The target was a nitroreductase domain-containing protein, and the binder a nanobody (VHH). The site spanned loops and neighbouring strands and helices, with a surface rich in proline, leucine and alanine alongside a few charged residues.

Target sequence: MTEPQLLAYSPAPAAQPAPPRGESREAVDLPRPMLDNDVPLMAALATRMSSREFAATPLPPATLGTMLWAADGINRPASGGRTAPSAHAFNEIDVYVALPAGVYRYDAPAHRLVLKHAVDARNLTGYQDFVGRAPLDLVYVVRTSAILDMPPRQRDMFSAIAAGAIAQNVSLYCAAAGIGTVVRCWIDHRLLADALRLNEDELPILAQTVGYRTGGTPSHA

Starting nanobody: QVQLVESGGGLVQPGGSLRLSCAASGFTLKFVYDNWVRQPPGKGLEWVSGINWDGSSTTYADSVEGRFTIIRDNDKKMVYLQMTSLKTEDTAVYYCARYDLAGLSDGFDHEGQGTQVTVSS

Co-folded model of the target and the binder:
């Protein structure tokens, strides 16, 4: 693959209208990803670190859209290939976004956010004080029904690897864009499942806080 | 289509108070996030505060937290910004803006003329 096919990238046409679930089902199109970042990969790697002090300033929609595309977007339109790897291409990890406006799921084929719950659930994505002050928290959710063909022992390992790859894509993008982030493993599965309105086959396994930094010495993680 | 109209600005002394109003017209939208942004003289737009659709979550820029309060009244289709302990640095044109994640290429766009707040001795 020579150049990402951004000009050929169009969100797949919505396959059909959103399911008829009243006013709680809304979708918001994201701006096309901004791929003209001139920060080399090695510079992003050299500066990538965890940050735990965040301003409340929202990410602009174009920045949010670019970050989500970097996380797990379609970068090979002809095949539907994703920016993050998945064993056997199960694509078993969904990316949820907890914003002050609500909880959304990233719909990679359509490059949009789908509203799941119109509440501010950021405080429920982790235990640290910064979790509710940052403009957003990402939650990586495995759809266990998507990986039933895997032996049970492999499911946890491959899901963790897939979520970790997505999280690192976000971390590298944030480093390149001057945005702070930290990956978090200590999450309350039960509270998150309720806050994100997850189905019984959906399990949150990793979270990541994102936001502009306010100061302090970044930690090395 | 919703139009947002700001009012309530004026000239105040440092330490004073003002309440800005944002009137929404048109059809009722659900699950929107409303914001106040401001443009200080000769500077770009700066986010000030936001409130979710039912008022259960409010957010503030560090520079205004503890001094400003965002309030919404959905029955009246109004969003307010109650400002207290005003400083000269708060001098700006204030706009309300709806952050719906679609169509905003530069972060916060606004449609109204805004309302001028001037904090001066």
């Amino acid at each position: 693959m020579t150049e990402p096919q951004l000009l050929a990238y169009s969100p797949a046409p919505a396959a059909q209208p959103a399911p008829p679930r009243g006013e709680s089902r809304e979708a918001v199109d994201l701006p096309r990803p901004m791929l003209d970042n001139d920060v080399p990969l090695m510079a992003a790697l050299a500066t990538r670190m965890s940050s735990r002090e965040f301003a409340a300033t929202p990410l602009p929609p174009a920045t949010l859209g670019t970050m989500l595309w970097a996380a797990d977007g379609i970068n090979r339109p002809a095949s539907g290939g994703r920016t993050a790897p998945s064993a056997h291409a199960f694509n078993e990890i969904d990316v949820y976004v907890a914003l002050p406006a609500g909880v959304y799921r990233y719909d990679a084929p359509a490059h949009r956010l789908v509203l799941k719950h119109a509440v501010d659930a950021r405080n429920l994505t982790g235990y640290q004080d910064f979790v509710g002050r940052a403009p957003l928290d990402l939650v990586y959710v495995v759809r266990t029904s998507a990986i039933l063909d895997m032996p049970p022992r492999q499911r946890d390992m491959f899901s963790a690897i897939a979520a970790g790859a997505i999280a690192q894509n976000v971390s590298l993008y944030c480093a390149a864009a001057g945005i702070g982030t930290v990956v978090r493993c200590w999450i309350d599965h039960r509270l998150l499942a309720d806050a994100l309105r997850l189905n019984e086959d959906e399990l949150p396994i990793l979270a990541q806080t994102v936001g502009y930094r306010t100061g302090g010495t970044p930690s090395h993680a | 289509q919703v139009q947002l109209v700001e009012s309530g600005g004026g000239l105040v002394q440092p330490g004073g108070s003002l309440r800005l109003s944002c009137a929404a017209s048109g059809f009722t939208l659900k699950f929107v996030y409303d914001n106040w942004v401001r443009q200080p003289p000769g500077k770009g737009l700066e986010w000030v505060s936001g409130i979710n659709w039912d008022g259960s979550s409010t957010t503030y820029a560090d520079s205004v937290e503890g001094r400003f309060t965002i309030i919404r009244d959905n029955d009246k289709k109004m969003v307010y910004l109650q400002m207290t302990s005003l400083k000269t640095e708060d001098t700006a044109v204030y706009y309300c803006a709806r952050y719906d994640l679609a169509g905003l290429s530069d972060g916060f766009d606004h449609e109204g003329q805004g309302t001028q707040v001037t904090v001066s001795s």

All structures were predicted, and each verdict on binding was calculated from the modelled interface rather than measured. Numbering is sequential along each chain and follows no antibody scheme.

At the start, binder W47 lay against target A56, T57 and P58, with binder F108 also meeting P58. Binder W53 hydrogen-bonded to the backbone of target A118, and binder S57 to target D120. Each design made one mutation in the template, meaning the best nanobody up to that point.

## Design 1: L101Y

Binder L101, in CDR3, rested against target V28 and Y104. With tyrosine there, computed binding went down sharply. The complex could not be modelled reliably, so the cause is uncertain, but a hydroxyl may be hard to accommodate in this hydrophobic patch.

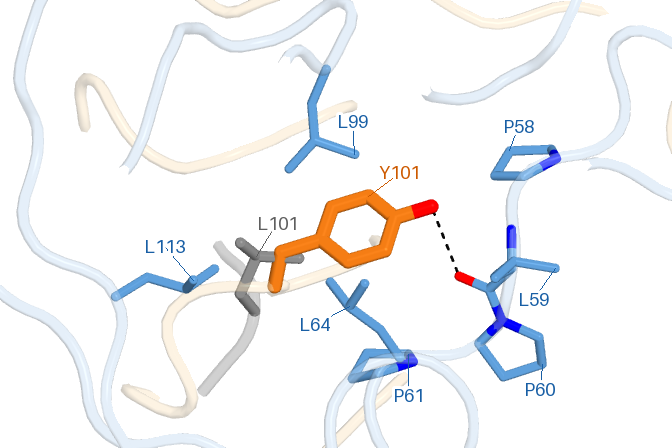
L101Y, with the old side chain in gray, the new one in orange and target residues, including P61, L64 and L99, in blue. The close-ups each come from a single predicted structure, whose polar contacts are dashed; some don't hold up in repeat predictions, and the text doesn't count them.

## Design 2: N52M

Methionine replaced binder N52, a CDR2 residue that only grazed target P100 and A101. Predicted binding was greatly reduced, and no dependable binding mode emerged. A longer, nonpolar side chain may fit poorly so close to the backbone of this target loop.

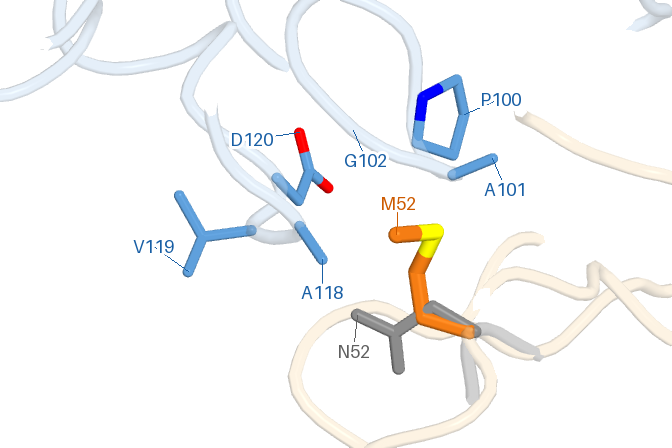
N52M laid onto the template's pose, near target P100, A101 and D120.

## Design 3: L101F

Binder L101, still against target V28 and Y104, next became phenylalanine. Predicted binding was essentially unchanged, and the template kept leucine. The nanobody shifted, with the ring meeting target L64, L99 and Y104. Since an aromatic ring was tolerated, tyrosine's problem was probably its hydroxyl.

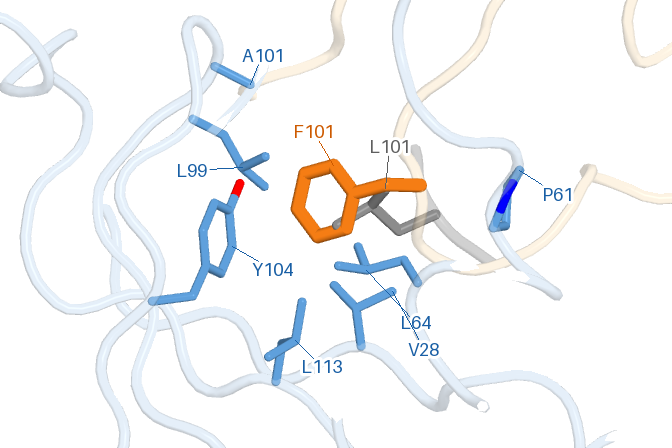
L101F among target V28, L64, L99 and Y104.

## Design 4: Y33H

Binder Y33, which lay against target P100 and A101, was changed to histidine. Computed binding fell steeply. The nanobody had no trustworthy placement, but aromatic rings often stack well on proline, and the smaller, more polar imidazole may have been a poor substitute.

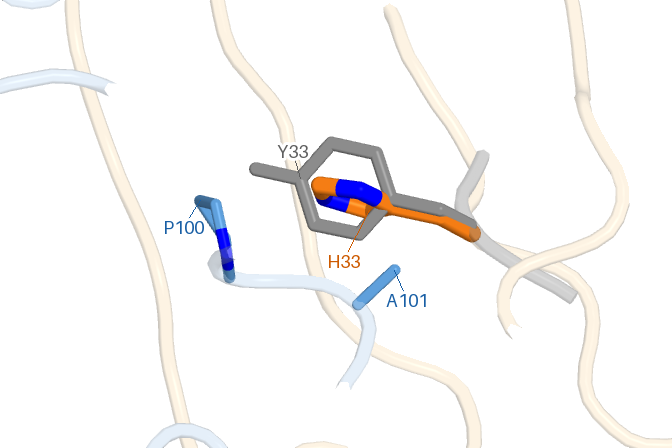
Y33H superimposed on the template's pose, beside target P100 and A101.

## Design 5: T59N

Asparagine replaced binder T59, which had leaned on target P100. Predicted binding was greatly improved, and this design became the template. The nanobody repositioned, with N59 hydrogen-bonding to target R122. Binder N52 gained a hydrogen bond to the backbone of target P100, while binder Y33 lost touch with target A101. The new polar bonds probably outweighed the lost packing.

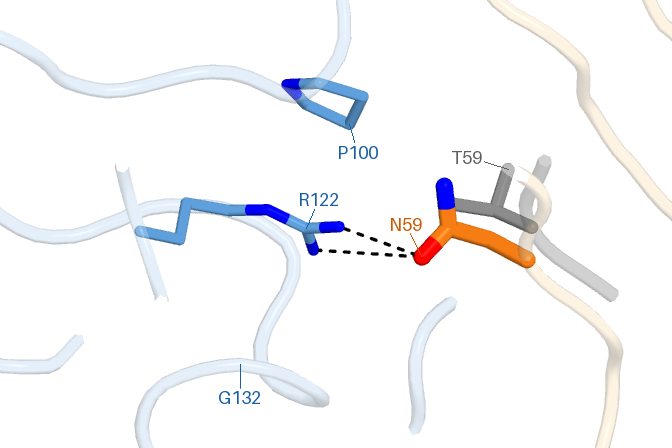
T59N with target P100, R122 and G132.

## Design 6: L104M

In the new template, binder L104 only brushed target P61. Mutating it to methionine sent computed binding far down and left the complex without a credible arrangement. So light a contact does not explain so large a loss.

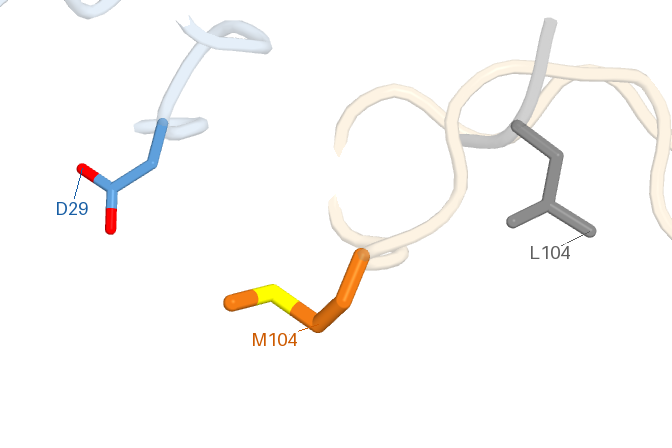
L104M laid onto the template's pose, near target D29.

## Design 7: D100N

Binder D100, also at the fringe of target P61, was exchanged for its neutral amide. Computed binding went up, and D100N was carried forward. Asparagine made the same marginal contact, so the contacts offer no explanation. Removing a charge near a nonpolar surface may have helped.

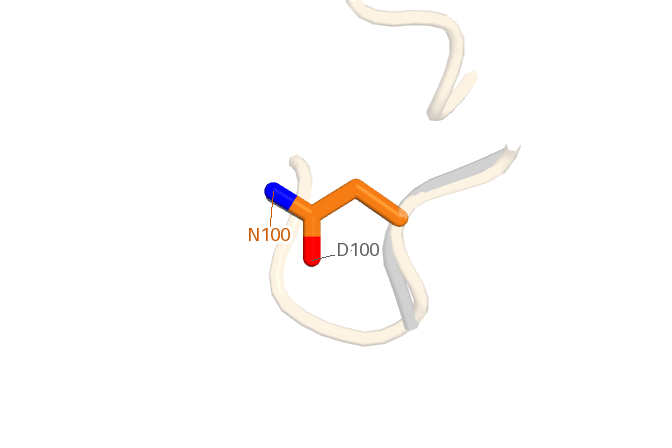
D100N, with no target residue close enough to be drawn.

## Design 8: Y33V

Valine took the place of binder Y33, which now rested on target P100 alone. The result was a large reduction in predicted binding, with no reliable model of the complex. Together with Y33H, this suggests that the proline needed a broad ring over it, which a small hydrophobic group could not replace.

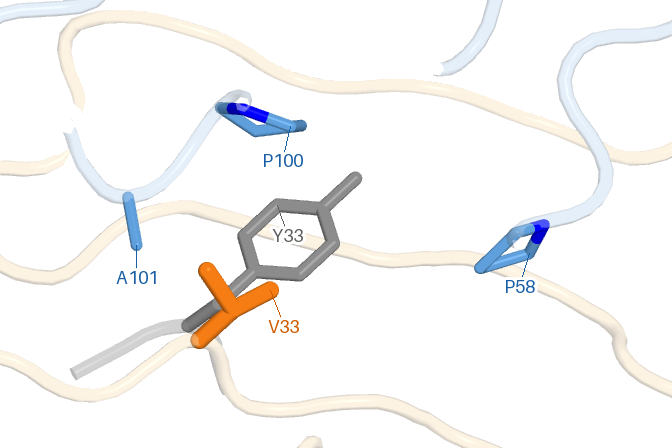
Y33V with target P58, P100 and A101.

## Design 9: F31V

Binder F31, in CDR1, contacted target E26, L115 and A118. Shortening it to valine left predicted binding about the same, and the template stood. Valine kept target L115 and traded the other contacts for target A101, so the phenyl ring appeared dispensable.

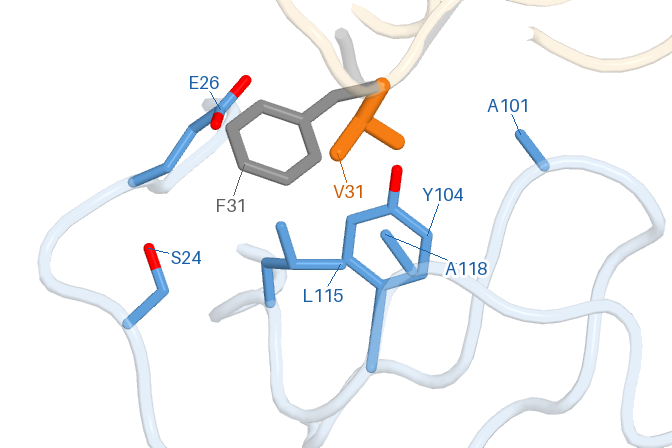
F31V near target E26, A101, L115 and A118.

## Design 10: F31Y

The same phenylalanine, against target E26, L115 and A118, was then changed to tyrosine. Computed binding hardly moved, and the mutation was not kept. Tyrosine touched the same residues, and its hydroxyl apparently added nothing useful.

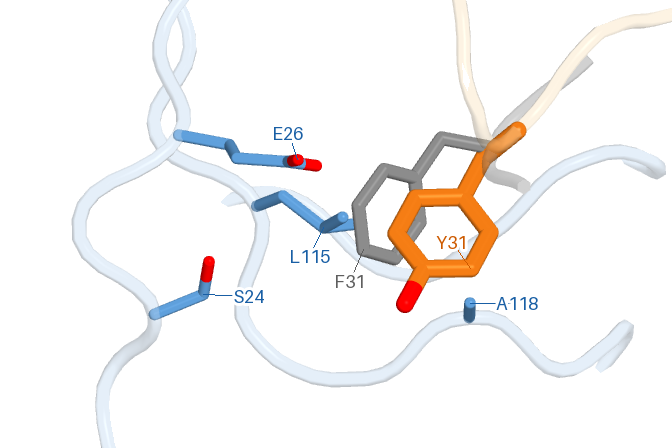
F31Y beside target S24, E26, L115 and A118.

## Design 11: N59L

Leucine replaced binder N59, the hydrogen-bond partner of target R122. Predicted binding was heavily reduced, and the nanobody could not be placed with confidence. Leucine is close to asparagine in size, but its side chain cannot accept a hydrogen bond. Since threonine had also fared much worse, the amide's polarity and reach probably both mattered.

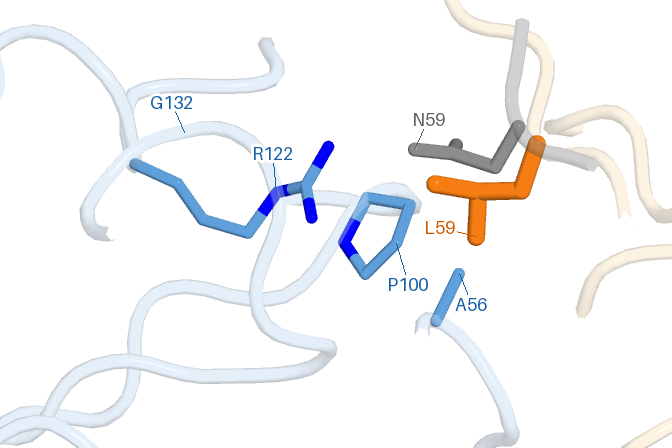
N59L with target A56, P100, R122 and G132.

## Design 12: F31H

Binder F31, still touching target E26, L115 and A118, became histidine. Predicted binding was improved, and F31H joined the template. Histidine retained only target L115, but binder Y33 and N52 both gained contact with target A101. As valine and tyrosine had been neutral, the benefit may have come from a compact polar ring letting its neighbours settle closer.

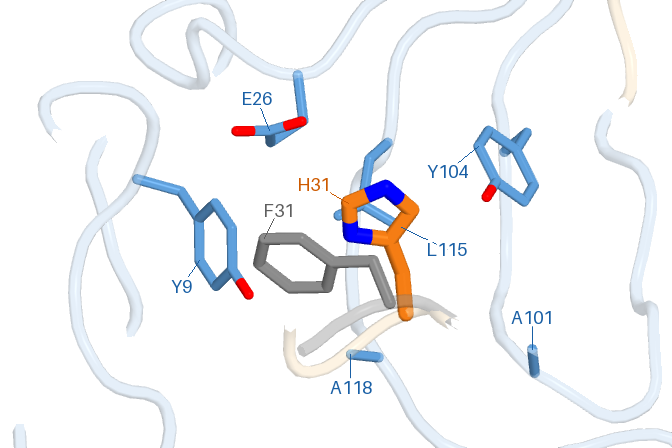
F31H, with the previous binder laid onto the new pose, near target E26, A101, L115 and A118.

## Design 13: G107Y

Binder G107, which scarcely reached target P61, was given a tyrosine side chain. Computed binding went down, so glycine stayed. The ring found target T57, but binder L101 lost a contact it had by then made with target L99. The added bulk may have pulled CDR3 away from better hydrophobic packing.

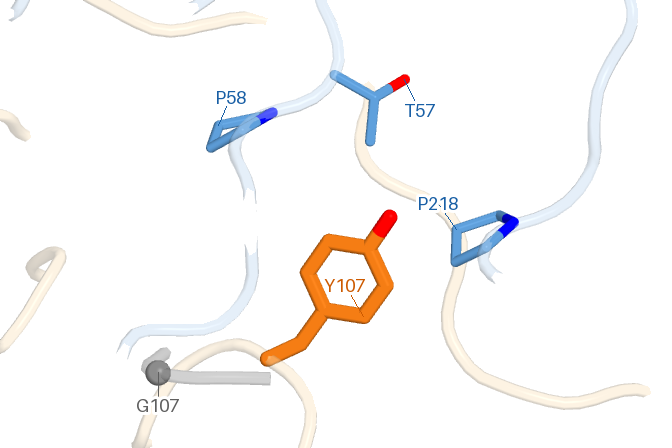
G107Y, with the template laid onto the new pose, near target T57, P58 and P218.

## Design 14: Y99L

Binder Y99 lay against target P58 and P61 and hydrogen-bonded to the backbone of target L59. With leucine in its place, predicted binding was much reduced. Only a glancing contact with P61 remained, and binder N52 lost target A101, although binder H31 gained target A118. Losing both the ring packing and the hydrogen bond was the likely cost.

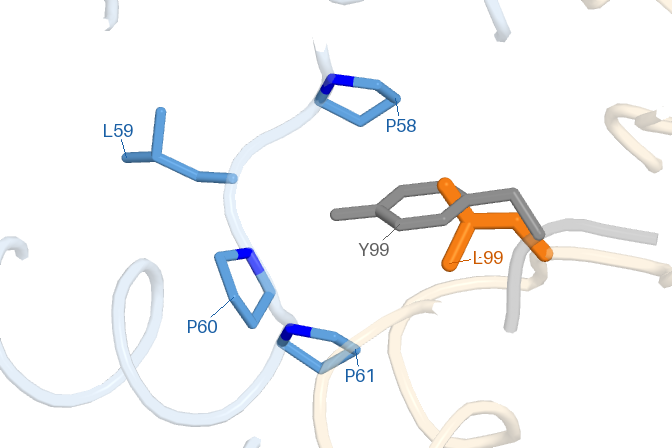
Y99L beside target P58, L59, P60 and P61.

## Design 15: Y99F

Phenylalanine removed only the hydroxyl of binder Y99, its link to the backbone of target L59. Computed binding dropped sharply. The ring still met target P58 and P61, but the hydrogen bond was gone and the nanobody moved. Binder H31 and W53 gained target A118, while binder N52 lost target A101 and binder L101 lost target L99. The hydroxyl probably held the interface in register.

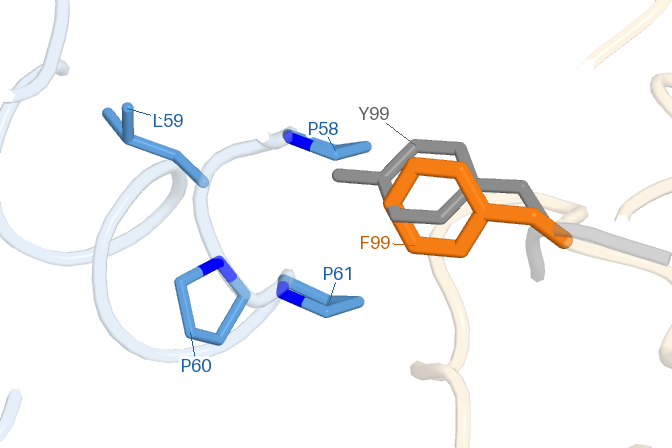
Y99F with target P58, L59, P60 and P61.

## What the target wants from a binder

The best nanobody was design 12, carrying T59N, D100N and F31H, and its predicted binding was greatly improved over the start.

Final nanobody: QVQLVESGGGLVQPGGSLRLSCAASGFTLKHVYDNWVRQPPGKGLEWVSGINWDGSSTNYADSVEGRFTIIRDNDKKMVYLQMTSLKTEDTAVYYCARYNLAGLSDGFDHEGQGTQVTVSS

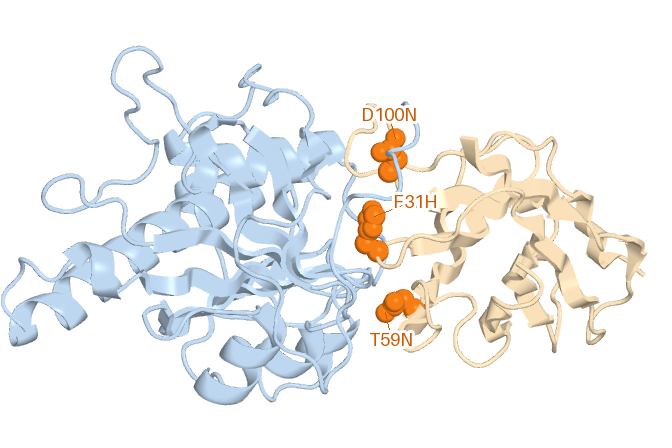
The final complex, with the target in pale blue, the binder in pale orange and the side chains changed by F31H, T59N and D100N as orange spheres.

The predictions favored aromatic rings over the target's prolines: binder Y33 on target P100, and binder Y99 on target P58 and P61 with its hydroxyl bonded to the L59 backbone. They also favored short amides, with binder N52 bonding to the backbone of target P100 and binder N59 to target R122. Binder position 101 suited leucine or phenylalanine against the hydrophobic patch around target L99 and Y104. Histidine did best at the tolerant binder position 31, and asparagine outdid aspartate at 100.

In the confidently modelled final interface, binder W47 and F108 also covered target P58, binder S57 hydrogen-bonded to target D120 and R122, and binder D62 and E65 formed salt bridges with target R133. No mutation tested those contacts.

On the binder, the predictions argued against shrinking Y33, removing the hydroxyl of Y99, putting tyrosine at 101 or 107, and replacing N52 or N59 with hydrophobic residues. They also disfavored methionine at binder position 104, a reminder that a residue with little target contact is not necessarily free to change.